# Mutational analysis of a nanobody against a phage SprT-like protein

The surface covered by the nanobody on its target, an SprT-like protein from an uncultured Caudovirales phage, was formed mainly by a loop and short helix near the N-terminus, together with a helix and loop near the C-terminus. It presented hydrophobic side chains bordered by charged ones.

Target sequence: MNEEPQAESKEQPLTFKDFRPDSLVFMGRNISVSFIEEGPWGSNVYGDFYAKEQRIRVLEGLTPIEEMDTFLHEVIHMVMFYMHIMMGQVDEEMITHRLATGLSSVLVENPHVAEYIAVISTTSTTELTNE

Starting nanobody sequence: QVQLVESGGGLVQAGGSLRLACIASGRTSSIRATAWFRQAPGKEREFVAAIIGLLEKIYYGESVKGRFTISRDNAKNTVYLQMNRLKPEDTAVYFCAALVNVPPEGTYFPDFEFWGQGTQVTVSS

This is the structural model for those sequences.
């Protein structure tokens, strides 16, 4: 579900944050995504996935790479939950297949998530190579 | 690799309306943001409106907020600017611009990479 467009002044520069997802679809479920200033967690936790409410939250203020890392971390939790990838499985090939299928499905069903990842990847590459 | 062409400018009475179109060609799938700017004679280029990414986040300049609406038709690779309740102060050359590479520190909207030729809008009092 798209957030209603909100006109903002030109004083906010365009950054990778403008490409942040506000939701994604996985296996028919609409998962909300938000970037929050304070989590309900302790100081060493940067995000969560909560299946009962179908939501992902990521802490604000991270570098672009760390934000993407955290977001993907929570997406992986979501995939593992819905595709029943359980602790104690020793079949690496089965785990790999299920995780690969789940991640591929996230990207195929959510082009805006793929765009967000692409923007951060290009931004980080440009910064590393020069200016 | 991205070409932009504006159309829809012209002469209109104050209080009237115009719709500008920005038609993109080339590597249009690489466009991350499309924006409208305007420049009156002797003035610096002014940000008007932008539509960002597949989520279509929208920003407006303060002087046009509530009067102008930006929208996108992906099937036609076209971004529109609907301009209502036009004032003489809106008289300017309107430029369409596109951003492909998003810099890490961000960019203010005047620093877009690809530009159209501009279309004249004249609002008579």
């Amino acid at each position: 579900m798209n957030e209603e467009p909100q006109a903002e002044s030109k004083e906010q520069p365009l950054t990778f944050k403008d490409f942040r997802p506000d939701s994604l679809v996985f296996m028919g479920r609409n998962i909300s995504v938000s970037f929050i200033e304070e989590g309900p967690w302790g100081s060493n936790v940067y995000g969560d996935f909560y299946a009962k409410e179908q939501r992902i939250r990521v802490l604000e203020g991270l570098t672009p790479i760390e934000e993407m890392d955290t977001f993907l971390h929570e997406v992986i939790h979501m995939v593992m939950f819905y595709m029943h990838i359980m602790m104690g499985q020793v079949d690496e090939e089965m785990i790999t297949h299920r995780l690969a299928t789940g991640l591929s499905s996230v990207l195929v069903e959510n082009p805006h998530v793929a765009e967000y990842i692409a923007v951060i990847s290009t931004t980080s590459t440009t910064e590393l190579t020069n200016e | 690799q991205v070409q932009l062409v504006e159309s829809g400018g012209g002469l209109v009475q104050a209080g009237g309306s115009l719709r500008l179109a920005c038609i993109a060609s080339g590597r249009t799938s690489s466009i991350r943001a499309t924006a409208w700017f305007r420049q009156a004679p002797g003035k610096e280029r002014e940000f008007v409106a932008a539509i960002i990414g597949l989520l279509e986040k929208i920003y407006y300049g303060e002087s046009v907020k509530g009067r102008f609406t930006i929208s996108r038709d992906n099937a036609k690779n076209t971004v529109y600017l609907q301009m209502n309740r036009l004032k003489p102060e809106d008289t300017a050359v309107y430029f369409c611009a596109a951003l492909v590479n998003v810099p890490p520190e961000g960019t203010y909207f005047p620093d877009f990479e690809f530009w159209g030729q501009g279309t004249q809008v004249t609002v008579s009092s």

All structures and binding outcomes described here were predicted computationally rather than measured. Residues were numbered sequentially along each chain, not by an antibody scheme. Each mutant was built from and compared with the parent sequence, meaning the best design at that point.

## 1. p.Leu54Gly

With p.Leu54Gly, the parent sequence was predicted to remain the better binder. In the nanobody's CDR2 loop, Leu54 had rested against target Pro111, His112 and Glu115. Glycine kept the backbone hydrogen bond to Glu115 but lost the packing, suggesting that the side chain's cover of this helix mattered. The mutation was discarded.

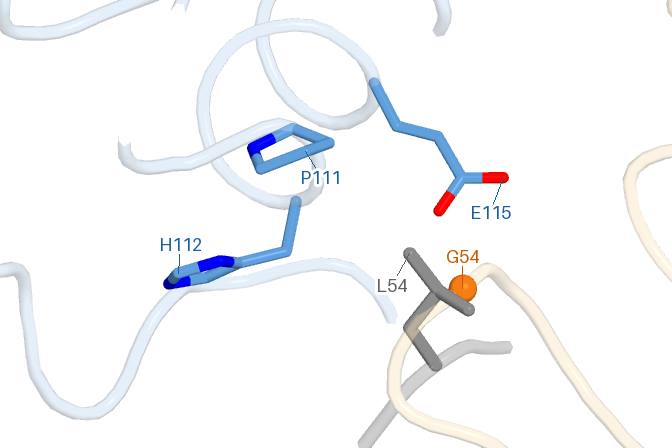
The p.Leu54Gly site with target Pro111, His112 and Glu115, showing the old side chain in gray, the new in orange and target residues in blue. Throughout, dashed lines are the polar contacts of just the one model drawn; only those that persist from model to model count as bonds in the text.

## 2. p.Ile52Glu + p.Leu55Arg

Against the parent sequence, p.Ile52Glu + p.Leu55Arg lost heavily on predicted affinity and was rejected. Binder Ile52 had contacted target Leu14 and Phe19, while binder Leu55 had met target Pro21 and His112. The mutant could not be placed reliably, leaving its contacts unknown. Burying a carboxylate against hydrophobic residues was a plausible cost, although neither mutation was tested alone.

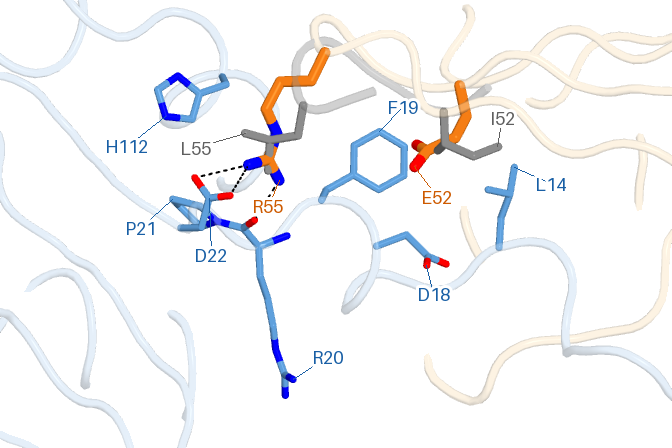
The p.Ile52Glu + p.Leu55Arg sites with target Leu14, Phe19, Pro21 and His112.

## 3. p.Tyr59Phe + p.Gly106Asp

The pair p.Tyr59Phe + p.Gly106Asp seemed to hurt modelled binding and was dropped. Binder Tyr59 had touched target Glu8 and hydrogen-bonded to Asp18; phenylalanine, lacking the hydroxyl, simply lay against target Gln12 and Asp18. Where glycine had made little contact, binder Asp106 formed a hydrogen bond to target Thr15 and a salt bridge with Lys17. However, the pose shifted and binder Val102 left target Leu14, possibly offsetting those gains.

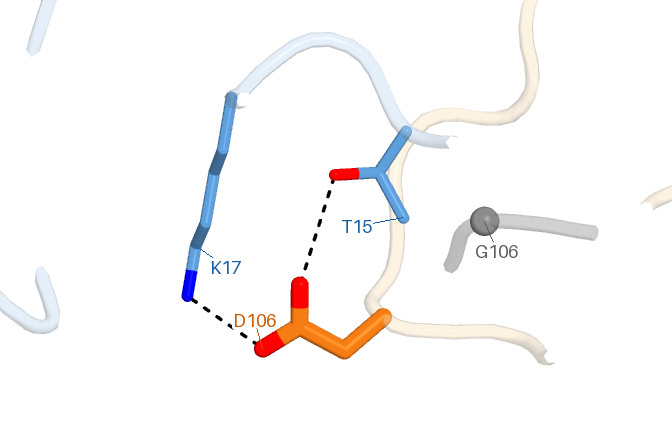
The p.Gly106Asp site with target Thr15 and Lys17, with the old binder superimposed on the new pose.

## 4. p.Pro110Glu

In silico, the affinity of p.Pro110Glu improved over the parent sequence. Neither proline nor glutamate at this CDR3 position touched the target consistently, so direct contacts did not explain the gain. Releasing proline's backbone constraint or adding a negative charge may have contributed. The mutation was carried forward.

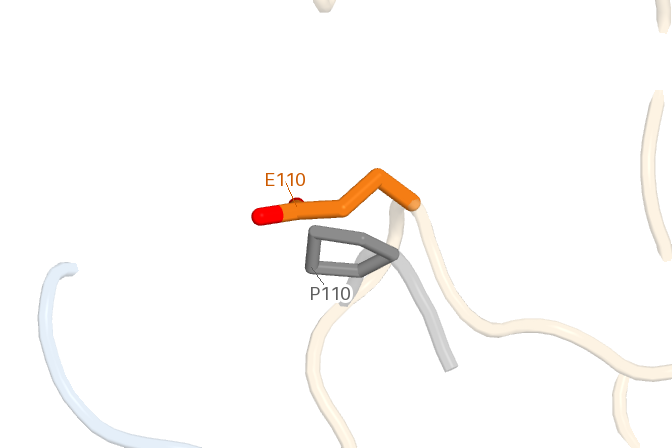
The p.Pro110Glu site, with no target residue near enough to be drawn.

## 5. p.Gly53Asp

Introducing p.Gly53Asp left the nanobody a weaker predicted binder, and glycine was retained. Binder Gly53 had only grazed target Phe19 and Glu115, and aspartate found no stable partner. Although new packing appeared elsewhere, binder Leu54 lost its backbone bond to target Glu115, and binder Leu55 and Lys57 lost their packing against target Pro21 and Asp18, respectively. A side chain here apparently disturbed the seating of CDR2.

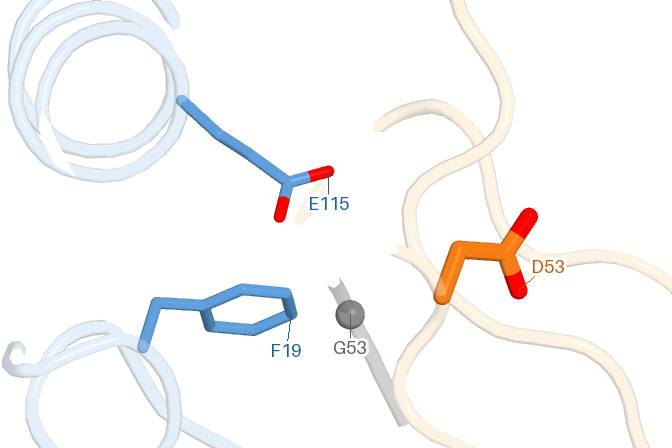
The p.Gly53Asp site with target Phe19 and Glu115.

## 6. p.Gly106Tyr

Carrying p.Gly106Tyr, the nanobody was predicted to bind less readily. Like glycine, tyrosine merely brushed target Leu14 and Thr15. Binder Tyr59 exchanged packing on target Glu8 and Lys10 for a hydrogen bond to Asp18, while binder Leu55 left target Pro21. The ring thus seemed to add bulk without useful contact, and it was not kept.

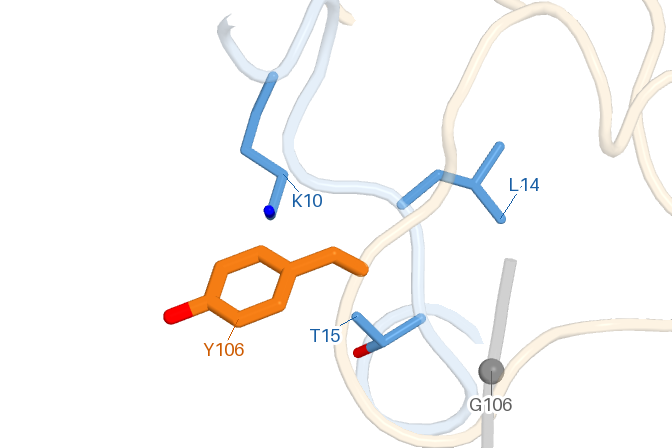
The p.Gly106Tyr site with target Lys10, Leu14 and Thr15, with the old binder superimposed on the new pose.

## 7. p.Thr107Trp

With p.Thr107Trp, the parent sequence was expected to remain by far the better binder, and it was retained. Binder Thr107 had shared a main-chain hydrogen bond with target Leu14. Tryptophan instead pressed against Leu14 and Phe19, while binder Val102 lost contact with target Leu14 and Thr15. The bulky indole probably disrupted a close backbone fit that hydrophobic contact could not replace.

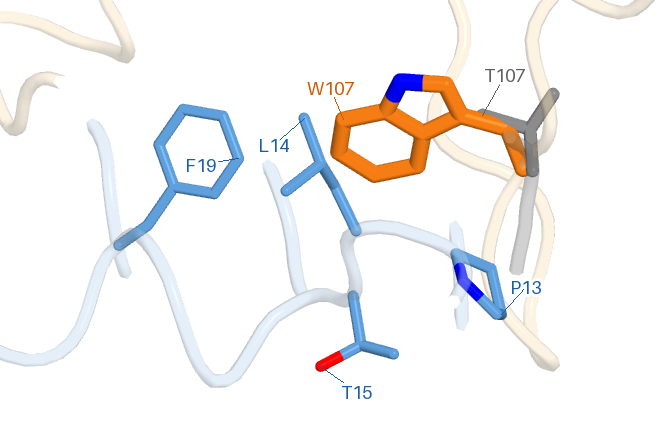
The p.Thr107Trp site with target Pro13, Leu14, Thr15 and Phe19.

## 8. p.Val102Gln

Against the parent sequence, p.Val102Gln lost on computed affinity and was set aside. Binder Val102 had nestled among target Leu14, Thr15, Phe19 and Val119, with a backbone hydrogen bond to Thr123. Glutamine kept much of the packing and bonded to the Leu14 backbone, but gave up Phe19 and the Thr123 bond. Its polar amide was probably ill suited to these largely hydrophobic surroundings.

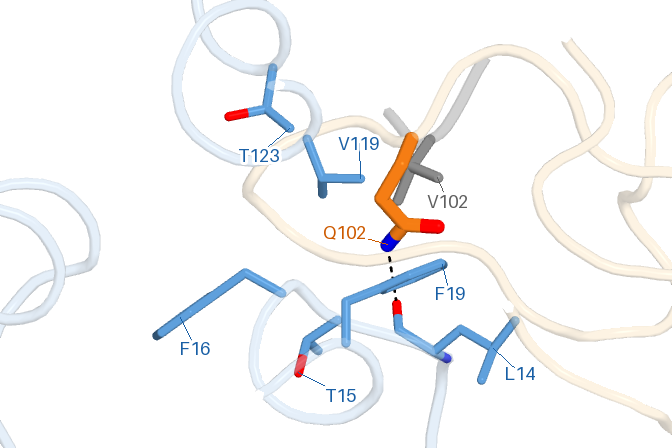
The p.Val102Gln site with target Leu14, Thr15, Phe19, Val119 and Thr123.

## 9. p.Val102Leu

The mutation p.Val102Leu seemed not to matter for predicted binding, so valine stayed. Of valine's target partners, leucine retained only Leu14 and Thr15, but binder Phe112 now reached target Leu14 and binder Tyr59 bonded to target Asp18. Set beside glutamine, this suggested that nonpolar character mattered more here than any particular contact.

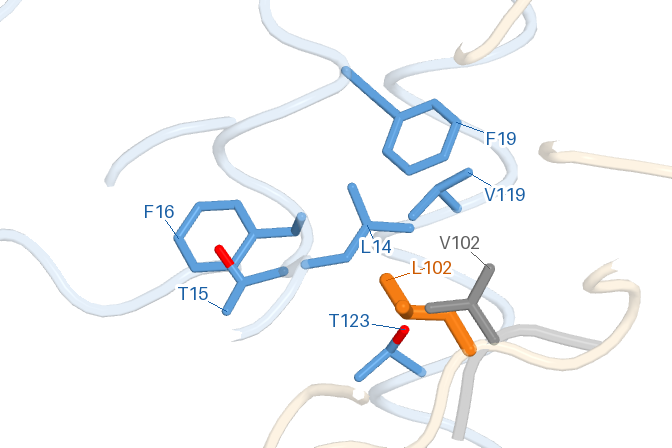
The p.Val102Leu site with target Leu14, Thr15, Phe19, Val119 and Thr123.

## 10. p.Tyr59Arg

In silico, the affinity of p.Tyr59Arg rose above that of the parent sequence. Binder Tyr59 had lain along target Glu8, Ser9 and Lys10. Arginine formed a salt bridge with target Asp18 and hydrogen bonds to the backbone of Gln12 and Pro13. The pose shifted, bringing binder Phe47 onto target Glu11 and binder Ile52 onto target Asp18. The guanidinium group, a positively charged hydrogen-bond donor, appeared well matched to this acidic stretch. The mutant became the parent sequence.

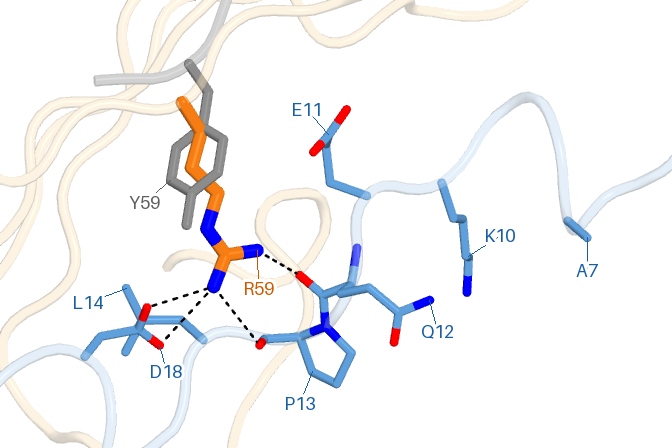
The p.Tyr59Arg site with target Glu11, Gln12, Pro13 and Asp18.

## 11. p.Leu99Ile + p.Pro103Asp

Swapping in p.Leu99Ile + p.Pro103Asp made the nanobody a stronger predicted binder, and both mutations were kept. Binder Ile99 only skimmed target Leu14, against which leucine had packed. Binder Asp103 hydrogen-bonded to target Ser124, whereas proline had lacked a steady partner. Nearby, binder Pro104 gained a main-chain bond with target Phe16, and binder Glu105 reached target Pro64. Better seating of CDR3 was a likely explanation, but neither mutation could be credited alone.

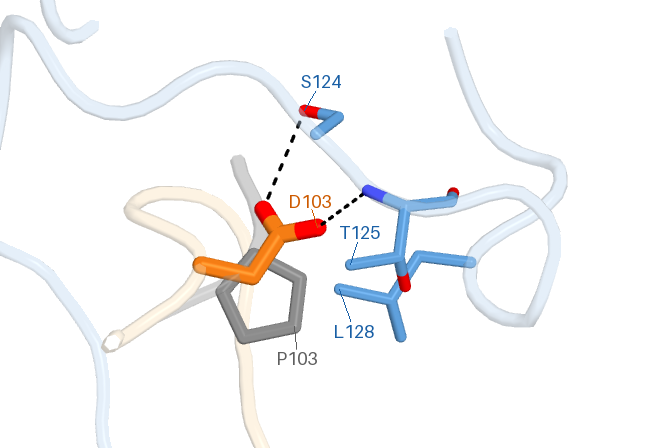
The p.Pro103Asp site with target Ser124, Thr125 and Leu128.

## 12. p.Gly53Leu

Bearing p.Gly53Leu, the nanobody was predicted to bind far less readily, and the mutation was rejected. Leucine made no lasting contact where glycine had lightly touched target Phe19 and Glu115. Binder Leu54 again lost its backbone bond to target Glu115, and binder Lys57 released target Asp18. Since charged and hydrophobic replacements caused similar disruption, the position probably required glycine's small size or backbone freedom.

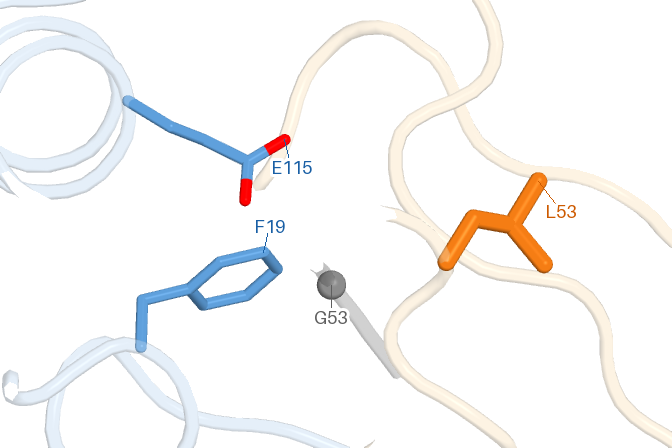
The p.Gly53Leu site with target Phe19 and Glu115.

## 13. p.Ala33Pro + p.Asp103Pro

With p.Ala33Pro + p.Asp103Pro, the parent sequence remained much the better predicted binder and was retained. Binder Pro33 packed against target Leu14 and Phe19, where alanine had scarcely reached Leu14. However, neighbouring Arg32 lost its packing on target Phe19 and Glu115 and its salt bridge with the latter. Restoring binder Pro103 also removed the bond to target Ser124. Proline may have distorted CDR1, although the two effects were not separated.

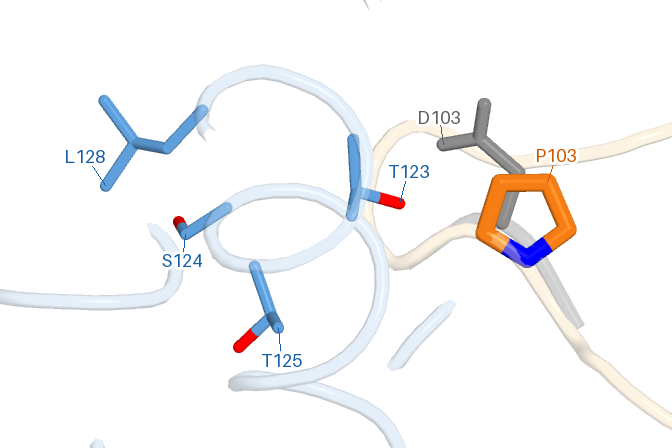
The p.Asp103Pro site with target Thr123, Ser124, Thr125 and Leu128.

## 14. p.Arg59Tyr + p.Pro104Gly

Against the parent sequence, p.Arg59Tyr + p.Pro104Gly lost by a wide margin on modelled affinity and was discarded. Binder Arg59 had formed salt bridges with target Glu11 and Asp18 and bonded to the Gln12 and Pro13 backbone; tyrosine offered only a hydrogen bond to Asp18. Binder Gly104 hardly reached target Thr123, giving up proline's packing on Ile120 and Thr122 and its main-chain bond with Phe16. The pose shifted, plausibly because both regions had loosened together.

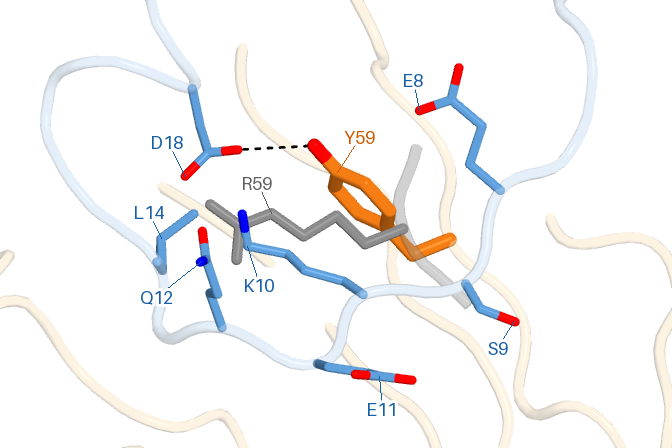
The p.Arg59Tyr site with target Glu11, Gln12, Leu14 and Asp18.

## 15. p.Leu55Glu + p.Phe109Tyr

The pair p.Leu55Glu + p.Phe109Tyr appeared to make little difference to predicted binding and was not adopted. Binder Glu55 preserved leucine's packing on target Pro21 and His112 and added hydrogen bonds to His112 and the Asp22 backbone. Repulsion from Asp22 may have cancelled that benefit. Binder Lys57 traded its contacts with target Asp18 for a salt bridge with Asp22, while binder Tyr109, like phenylalanine, lay against target Glu11 and Leu14.

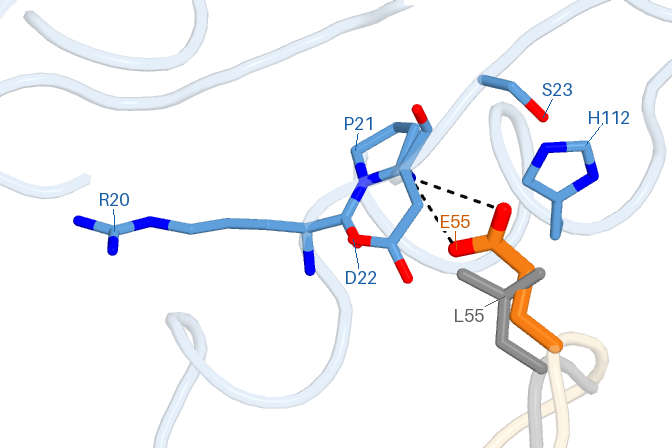
The p.Leu55Glu site with target Pro21, Asp22 and His112.

## 16. p.Lys57Arg + p.Arg59Tyr

In silico, the affinity of p.Lys57Arg + p.Arg59Tyr declined relative to the parent sequence, which was kept. Binder Arg57 reproduced lysine's packing on target Asp18 and its bonds to the Asp18 and Arg20 backbone. Binder Tyr59 touched and hydrogen-bonded to Asp18 but lacked arginine's salt bridges and bonds to the target backbone, and binder Phe47 and Phe109 left target Glu11. Position 59 was the likelier cause, given its earlier test in isolation.

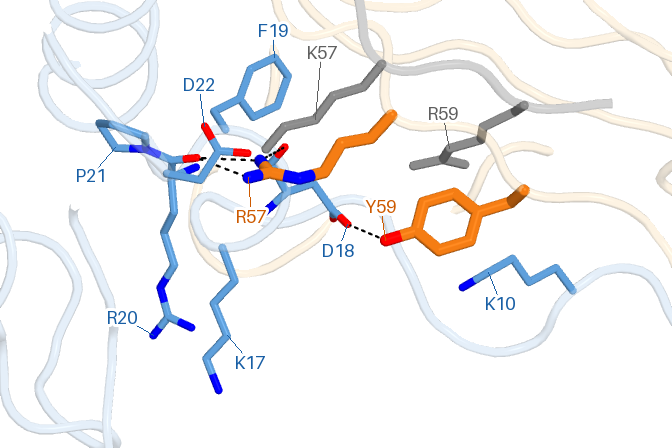
The p.Lys57Arg + p.Arg59Tyr sites with target Lys10, Asp18, Arg20 and Asp22.

## The resulting design and the target's preferences

The best design overall was mutant 11, carrying p.Tyr59Arg + p.Leu99Ile + p.Pro103Asp + p.Pro110Glu. It was predicted to bind far better than the starting nanobody, and its interface was modelled with confidence.

Final sequence: QVQLVESGGGLVQAGGSLRLACIASGRTSSIRATAWFRQAPGKEREFVAAIIGLLEKIRYGESVKGRFTISRDNAKNTVYLQMNRLKPEDTAVYFCAAIVNVDPEGTYFEDFEFWGQGTQVTVSS

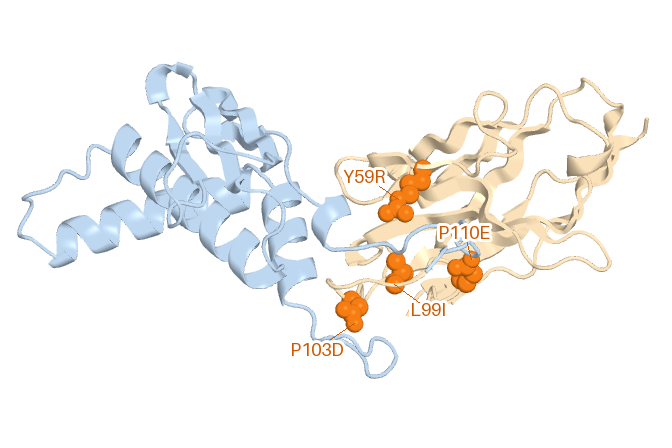
The whole final complex, with the target in pale blue, the binder in pale orange and side chains differing from the start as orange spheres.

The predictions favored a hydrophobic centre, with binder Ile52 and valine or leucine at 102 covering the patch around target Leu14 and Phe19, and binder Leu54 lying on the adjacent helix. At the rim they favored arginine at binder position 59, facing target Glu11 and Asp18, while binder Arg32 paired with target Glu115 and binder Lys57 bonded to the target backbone. In CDR3, the preferred design made main-chain bonds through Pro104 and Thr107, combined Asp103 with Ile99, and carried Glu110, which ultimately rested against target Lys10. Binder Glu55 and Tyr109 were tolerated together.

The predictions argued against replacing binder Gly53 or Gly106, trimming Leu54, or placing a polar side chain at 102 or a bulky one at 107. Less directly, paired mutations cautioned against charge at 52, proline at 33 and glycine at 104. Added bulk was generally disfavored where it cost an existing backbone hydrogen bond.